The target is a bacterial HEPN domain-containing protein: MYLEDLCFDAQQAAEKALKALCIERGIEFPYVHDLARLITLLQDEGQPVPDEVTEAGRLTRYAVFTRYPGLDDPVTEEDHNRAVSIAERVVEWVEDRLDAGGGTPDS

The starting nanobody, numbered sequentially along its chain: QVQLQESGGGLVQAGGSLRLSCAASGSDISNNIVGWYRQAPGKQREFVAISSVNFPDYAGSVKGRFTISRDNAKNTVYLQMNSLEPEDTAVYYCNVMRGDPLYWGQGTQVTVSA

The two are predicted to dock like this:
Amino acid sequence: MYLEDLCFDAQQAAEKALKALCIERGIEFPYVHDLARLITLLQDEGQPVPDEVTEAGRLTRYAVFTRYPGLDDPVTEEDHNRAVSIAERVVEWVEDRLDAGGGTPDS
Amino acid sequence: QVQLQESGGGLVQAGGSLRLSCAASGSDISNNIVGWYRQAPGKQREFVAISSVNFPDYAGSVKGRFTISRDNAKNTVYLQMNSLEPEDTAVYYCNVMRGDPLYWGQGTQVTVSA
């Protein structure tokens, strides 16, 4: 499996996690692959987002490459390690939010 | 639809600087993914820079020398190119991703002489 595919998988994991949190909170989102946009929607609805999670915006490039073949960017091992690290932090953060805040304020 | 018009290309000596502009019309692009790509003669078009909202990223070959930015009031994307080398010679294209469609400019030629 090429490093580009692994970085795309990392982007997809973070994207799906952020969308799951939006759905849990009743936040409508457009059909987008821009993770910074999803983070902005969460922030606009009152969800604080830690700086380490806002790094997810850096993963959006990997969604673009997959959707538009022929625009491949050389991906290094360092790029891959960073992408996985960011995605793991995003997924962990979302899971914590879903566990800690799973009800309405009065439940 | 989004229409993109690039400008700012030209001939420059190695070590010089150039700023490319990409003016968008037809729609506000302030919340869209924007990017710069380049194609040298006989080569595939390659990634240069991308900016999601507030998160720029760059190809390794241009990191530290090139900066993508935007001016939302002008609906315009920029590429500041410093420390130019002959290997940066190419046609530079901007693009905007609106949902799934990717919109391209016509390109602007950048030529870096030794």

All structures and binding effects described here are computed predictions, and none is an experimental finding.

Substituting the binder's Ile33 to Tyr in CDR1 and Asp100 to Phe in CDR3 lowers predicted binding. Ile33 packs against the target's Asp34, Thr60 and Val64, while Asp100 hydrogen-bonds to its Tyr31 and His33. With both rings in place, the complex has no reliable structure, and the loss cannot be assigned to either one.

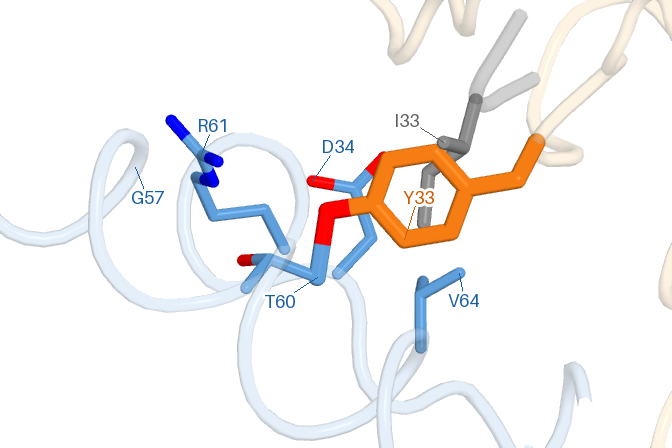
Ile33 to Tyr near the target's Asp34, Thr60 and Val64, with the old side chain gray, the new one orange and target residues blue. Here and below, any dashes link polar atoms that lie close in one sampled model; the text counts only contacts that most of the models share.

Upon changing only Asp100 to Leu in the starting design, the complex is predicted to form less readily. Leucine is close to aspartate in size but cannot accept hydrogen bonds from the target's Tyr31 and His33. Its placement is uncertain, but the result suggests that this site needs polarity.

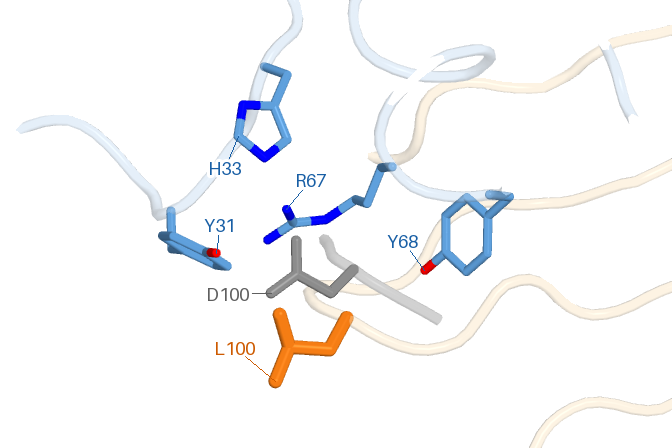
Asp100 to Leu beside the target's Tyr31, His33, Arg67 and Tyr68.

For the Ser52 to Asp variant, in CDR2, the computed affinity declines. Serine rests against the target's Thr60, and no clear binding mode emerges for aspartate. A negative charge may be unwelcome so near the target's Asp34.

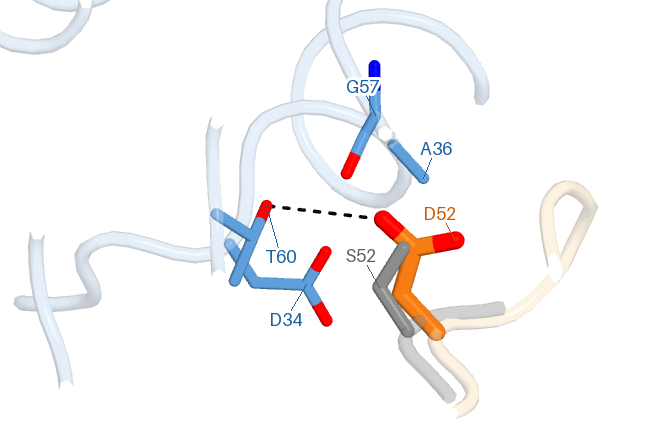
Ser52 to Asp near the target's Asp34, Ala36, Gly57 and Thr60.

Substituting Ser52 to Tyr also lowers predicted binding. The arrangement is again unresolved, though a large ring plausibly lacks room where serine meets the target's Thr60. The starting nanobody remains the best design so far.

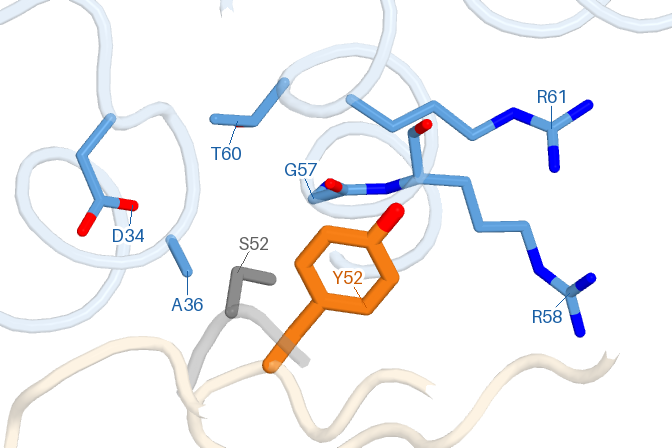
Ser52 to Tyr near the target's Asp34, Gly57, Thr60 and Arg61.

Upon changing Pro56 to Glu in CDR2, the modelled complex forms more readily. Proline has no steady contact, and glutamate only grazes the target's Arg58, so direct contact explains little. Elsewhere, framework Arg45 gains a backbone hydrogen bond with the target's Asp72, and Glu46 packs against that residue despite their like charges. Phe47 and Ile50 lose packing on the target's Phe65 and Val64, respectively. Removing proline may let the loop settle differently, and the added charge may suit the nearby arginine. Glu56 is carried forward.

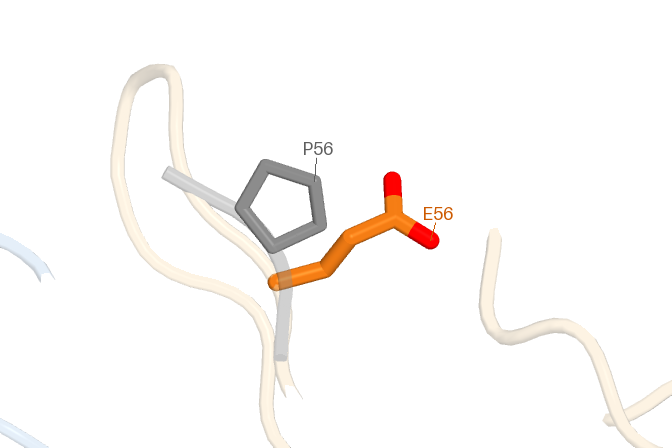
Pro56 to Glu, with no target residue close enough to be drawn.

For the variant with Asp100 to Met and Leu102 to Gln, both in CDR3, the predicted affinity declines sharply. In the best design so far, Asp100 hydrogen-bonds to the target's Tyr31 and Tyr68 and forms a salt bridge with its Arg67, while Leu102 packs on Tyr68. The variant cannot be placed with confidence. Losing both a charge pair and a hydrophobic contact could explain the drop, but their shares are unknown.

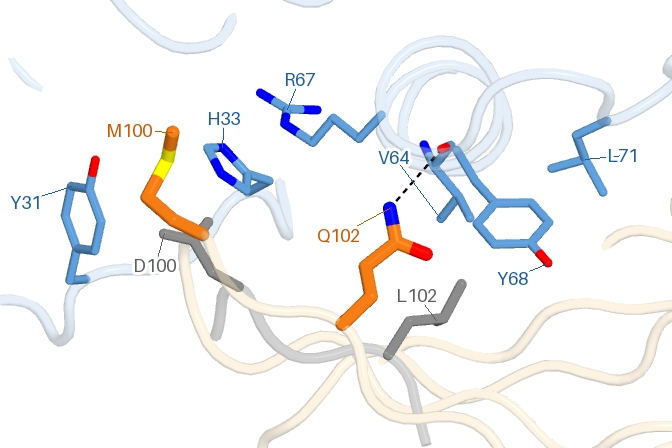
Asp100 to Met and Leu102 to Gln near the target's Tyr31, Arg67 and Tyr68.

Substituting Phe55 to Leu and Ala59 to Val in CDR2 keeps predicted binding about steady. Phenylalanine lies on the target's Thr54, Glu55 and Gly57, whereas leucine covers Gly57 and Arg58. Val59 turns a faint touch on the target's Pro74 into packing, and the binder's Val53 picks up the target's Arg37. The ring appears dispensable, although opposing effects could be cancelling. Neither substitution is kept.

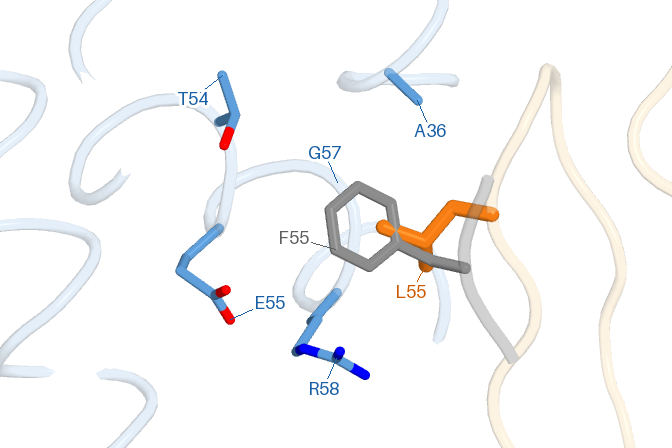
Phe55 to Leu beside the target's Thr54, Glu55, Gly57 and Arg58.

Upon changing Asp57 to Gly in CDR2 and Leu102 to Phe, the complex is predicted to form far less readily, with no dependable structure. Glycine gives up the salt bridge to the target's Arg61 and loosens the backbone, while phenylalanine brings more bulk to the contact with its Tyr68. Either could be responsible.

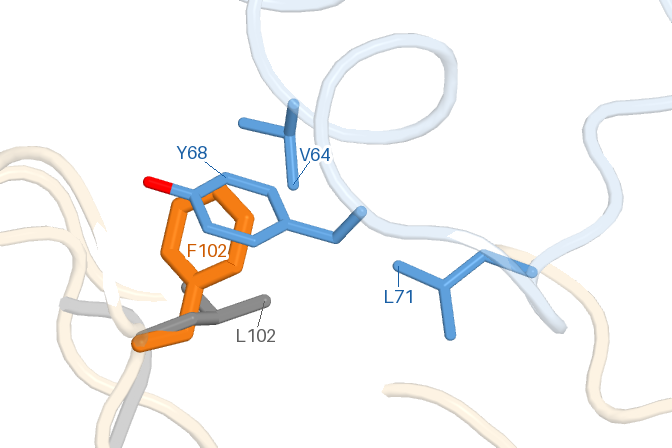
Leu102 to Phe, laid onto the earlier design's pose, near the target's Val64, Tyr68 and Leu71.

For the Ile50 to His variant, in CDR2, the computed affinity falls steeply. Isoleucine packs on the target's Arg61, whose long side chain offers a partly nonpolar surface. Histidine's position is undetermined, but a flat, polar ring is probably a poor match there. The best design so far still carries only Glu56.

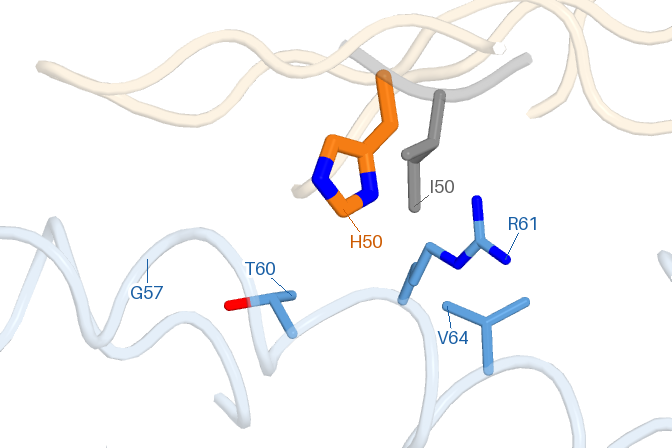
Ile50 to His near the target's Thr60, Arg61 and Val64.

Substituting Glu56 to Tyr and, in CDR3, Gly99 to Val leaves predicted binding about level. Tyr56 brushes the target's Arg58 as lightly as glutamate does, hinting that leaving proline matters more than gaining charge. Val99 packs on the target's Tyr31, which glycine scarcely reaches, but Asp100 loses its own packing there and rearranges its hydrogen bonding to Tyr68. The pair is set aside.

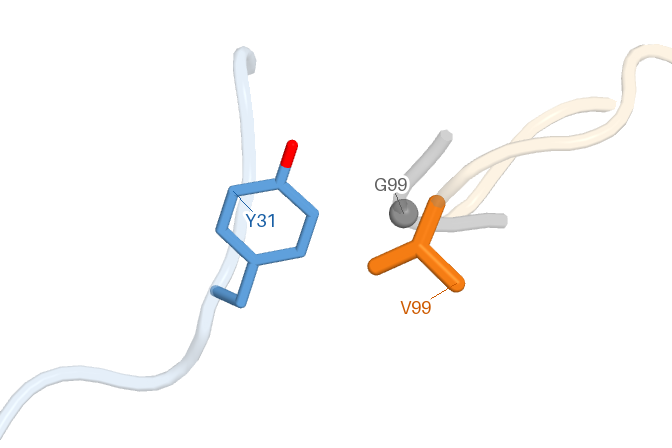
Gly99 to Val beside the target's Tyr31.

Upon changing Asn31 to Glu in CDR1 together with Ala59 to Val, the modelled complex forms about as readily. Glu31 replaces a marginal contact with a salt bridge and a backbone hydrogen bond to the target's Arg37, and Val59 again packs on its Pro74. These additions bring no clear benefit, perhaps because they remain exposed to water, and neither is retained.

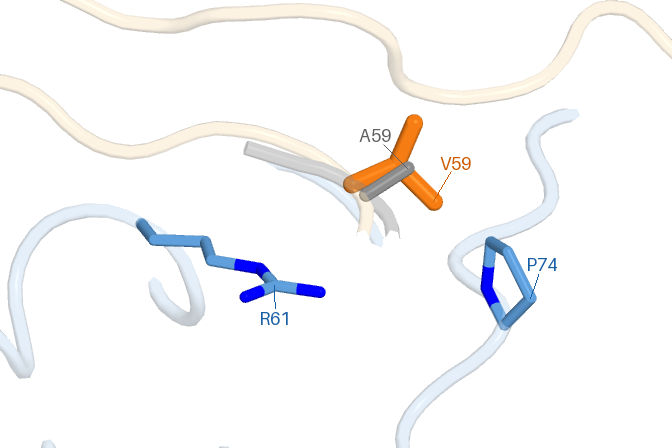
Ala59 to Val near the target's Arg61 and Pro74.

For the variant with Ile33 to Val and Ser52 to Asn, the predicted affinity improves. Valine preserves the packing on the target's Asp34 and Thr60. Where serine now only skims the target's Asp34 and Ala36, asparagine hydrogen-bonds to the backbone of its Gly57. A compact, neutral amide can donate such a bond without aspartate's charge or tyrosine's bulk, though its effect is not separated from valine's. Despite Asp100 losing its salt bridge to the target's Arg67, both substitutions join Glu56 in the best design so far.

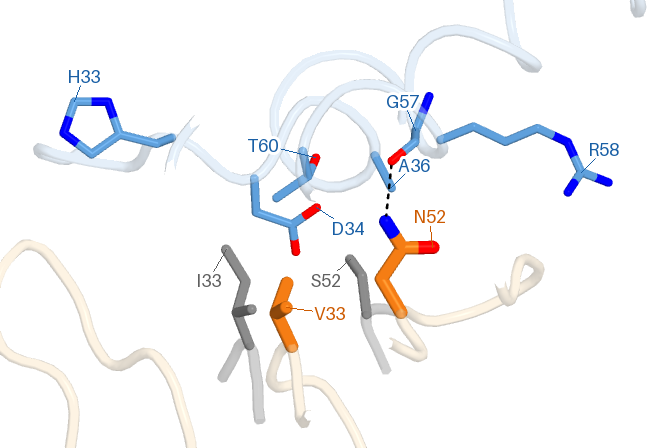
Ser52 to Asn and Ile33 to Val near the target's Asp34, Ala36, Gly57 and Thr60.

Substituting Gly99 to Val and Leu102 to Tyr lowers predicted binding. Val99 again packs on the target's Tyr31. Tyr102 extends leucine's contact with the target's Tyr68 to Val64 and adds a backbone hydrogen bond to Tyr68. Meanwhile, Asp100 loses hydrogen bonds to the target's His33 and Tyr68, which may outweigh those gains.

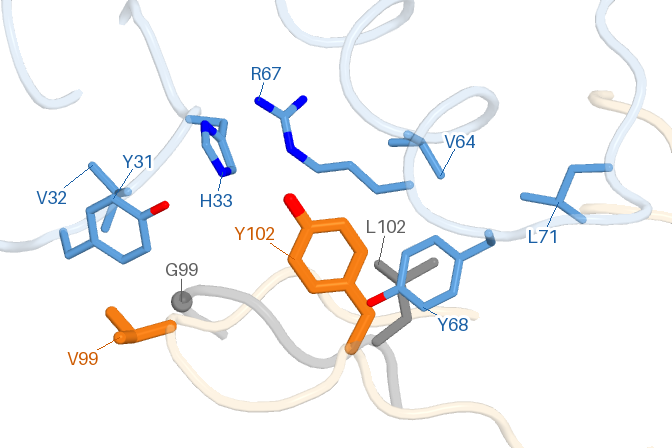
Leu102 to Tyr and Gly99 to Val near the target's Tyr31, His33, Val64 and Tyr68.

Upon changing Leu102 to Tyr alone, the complex is again predicted to form less readily, so this substitution is enough to cause a loss. The ring packs on the target's Val64, Arg67 and Tyr68 and hydrogen-bonds to its Ala63 backbone, and other binder residues gain packing too. Yet Asp100 once more loses its backbone hydrogen bond to Tyr68, suggesting that the larger side chain unseats CDR3. Leu102 stays.

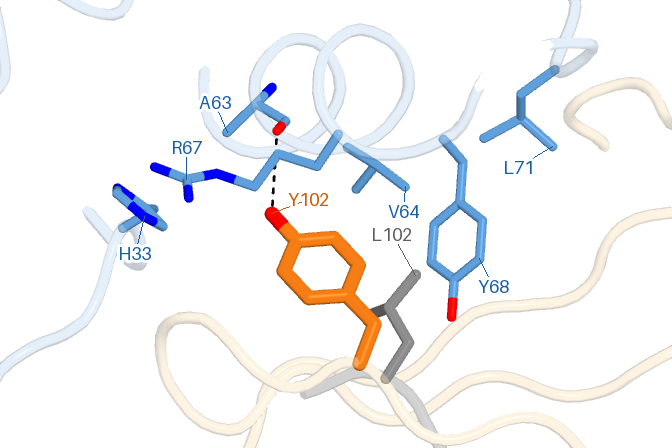
Leu102 to Tyr beside the target's Ala63, Val64, Arg67 and Tyr68.

For the variant with Phe55 to Ala and Ala59 to Met, the computed affinity rises. Alanine keeps contact with the target's Gly57 and Arg58 while giving up Thr54 and Glu55. Methionine packs on the target's Pro74, which Ala59 hardly reaches, and Asp100 loses its hydrogen bond to the target's His33. Leucine and valine at these positions made no net difference, so the gain may reflect a closer fit at 55, a longer reach at 59, or both. Both are carried forward.

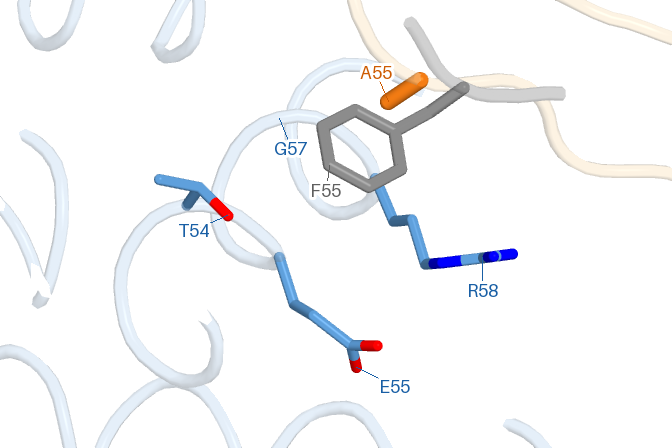
Phe55 to Ala beside the target's Thr54, Glu55, Gly57 and Arg58.

Substituting Asn54 to Val in CDR2 raises predicted binding. Asparagine makes only glancing contact with the target's Thr40, whereas valine packs on its Ala36 and Ile39. Covering this nonpolar patch of helix with a small hydrophobic side chain likely explains the gain, and Val54 enters the best design so far.

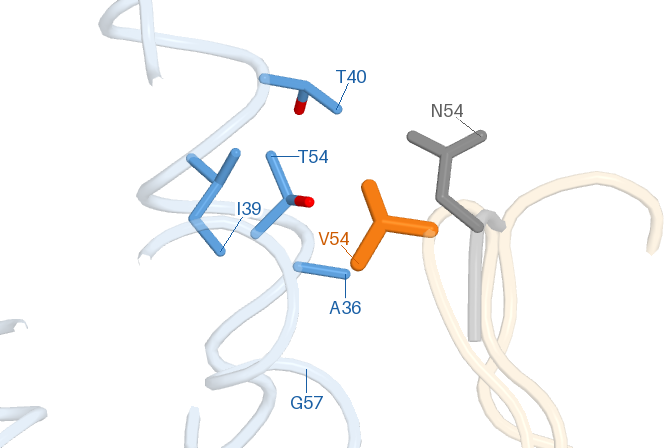
Asn54 to Val beside the target's Ala36, Ile39 and Thr40.

Upon changing Ala55 to Val and Tyr58 to Asp, both in CDR2, the modelled complex forms far less readily and has no trustworthy geometry. Ala55 sits against the target's Gly57 and Arg58, and Tyr58 makes a backbone hydrogen bond to its Arg61. Position 55 has accommodated larger residues, so size alone is an unlikely cause. Valine's branching or the loss of the tyrosine ring might distort the loop, but neither is tested alone.

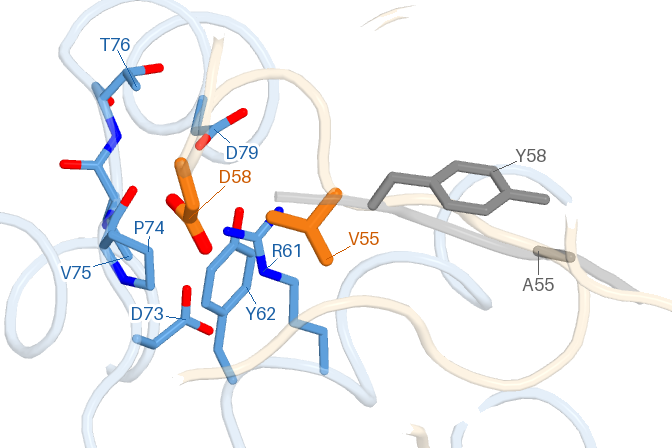
Ala55 to Val and Tyr58 to Asp, laid onto the earlier design's pose, near the target's Arg61, Tyr62 and Pro74.

The best design overall carries Val33, Asn52, Val54, Ala55, Glu56 and Met59, and is predicted to bind far better than the start, with a confidently modelled interface: QVQLQESGGGLVQAGGSLRLSCAASGSDISNNVVGWYRQAPGKQREFVAISNVVAEDYMGSVKGRFTISRDNAKNTVYLQMNSLEPEDTAVYYCNVMRGDPLYWGQGTQVTVSA

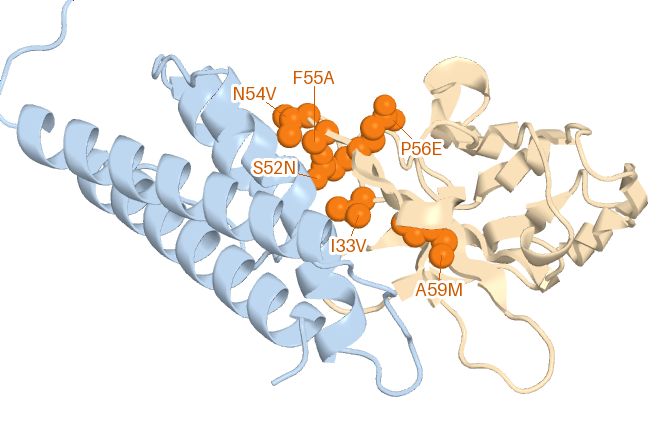
The final complex, with the target pale blue, the binder pale orange and side chains that differ from the start as orange spheres.

The predictions favor a closely fitted CDR2 against this target's helices. That means a neutral amide at binder position 52 for the target's Asp34 and Gly57 backbone, and a small hydrophobe at 54 for its Ala36 and Ile39. Ile50 packs on the target's Arg61, and Asp57 pairs with its Arg58 and Arg61. Position 56 does better without proline. Val33, Ala55 and Met59 suit the interface, although each is supported only as part of a pair.

The models also favor keeping Asp100 for the target's Arg67 and Tyr68, with Leu102 packed on Tyr68. In the framework, Tyr37, Arg45 and Trp104 gather around the target's Leu71, Arg45 and Phe47 make backbone bonds to its Asp72, and Lys63 pairs with its Asp79, though none of these is varied. The predictions disfavor histidine at 50, aspartate or tyrosine at 52, hydrophobic replacements at 100 and tyrosine at 102, where extra contacts come at the expense of Asp100's hydrogen bonding.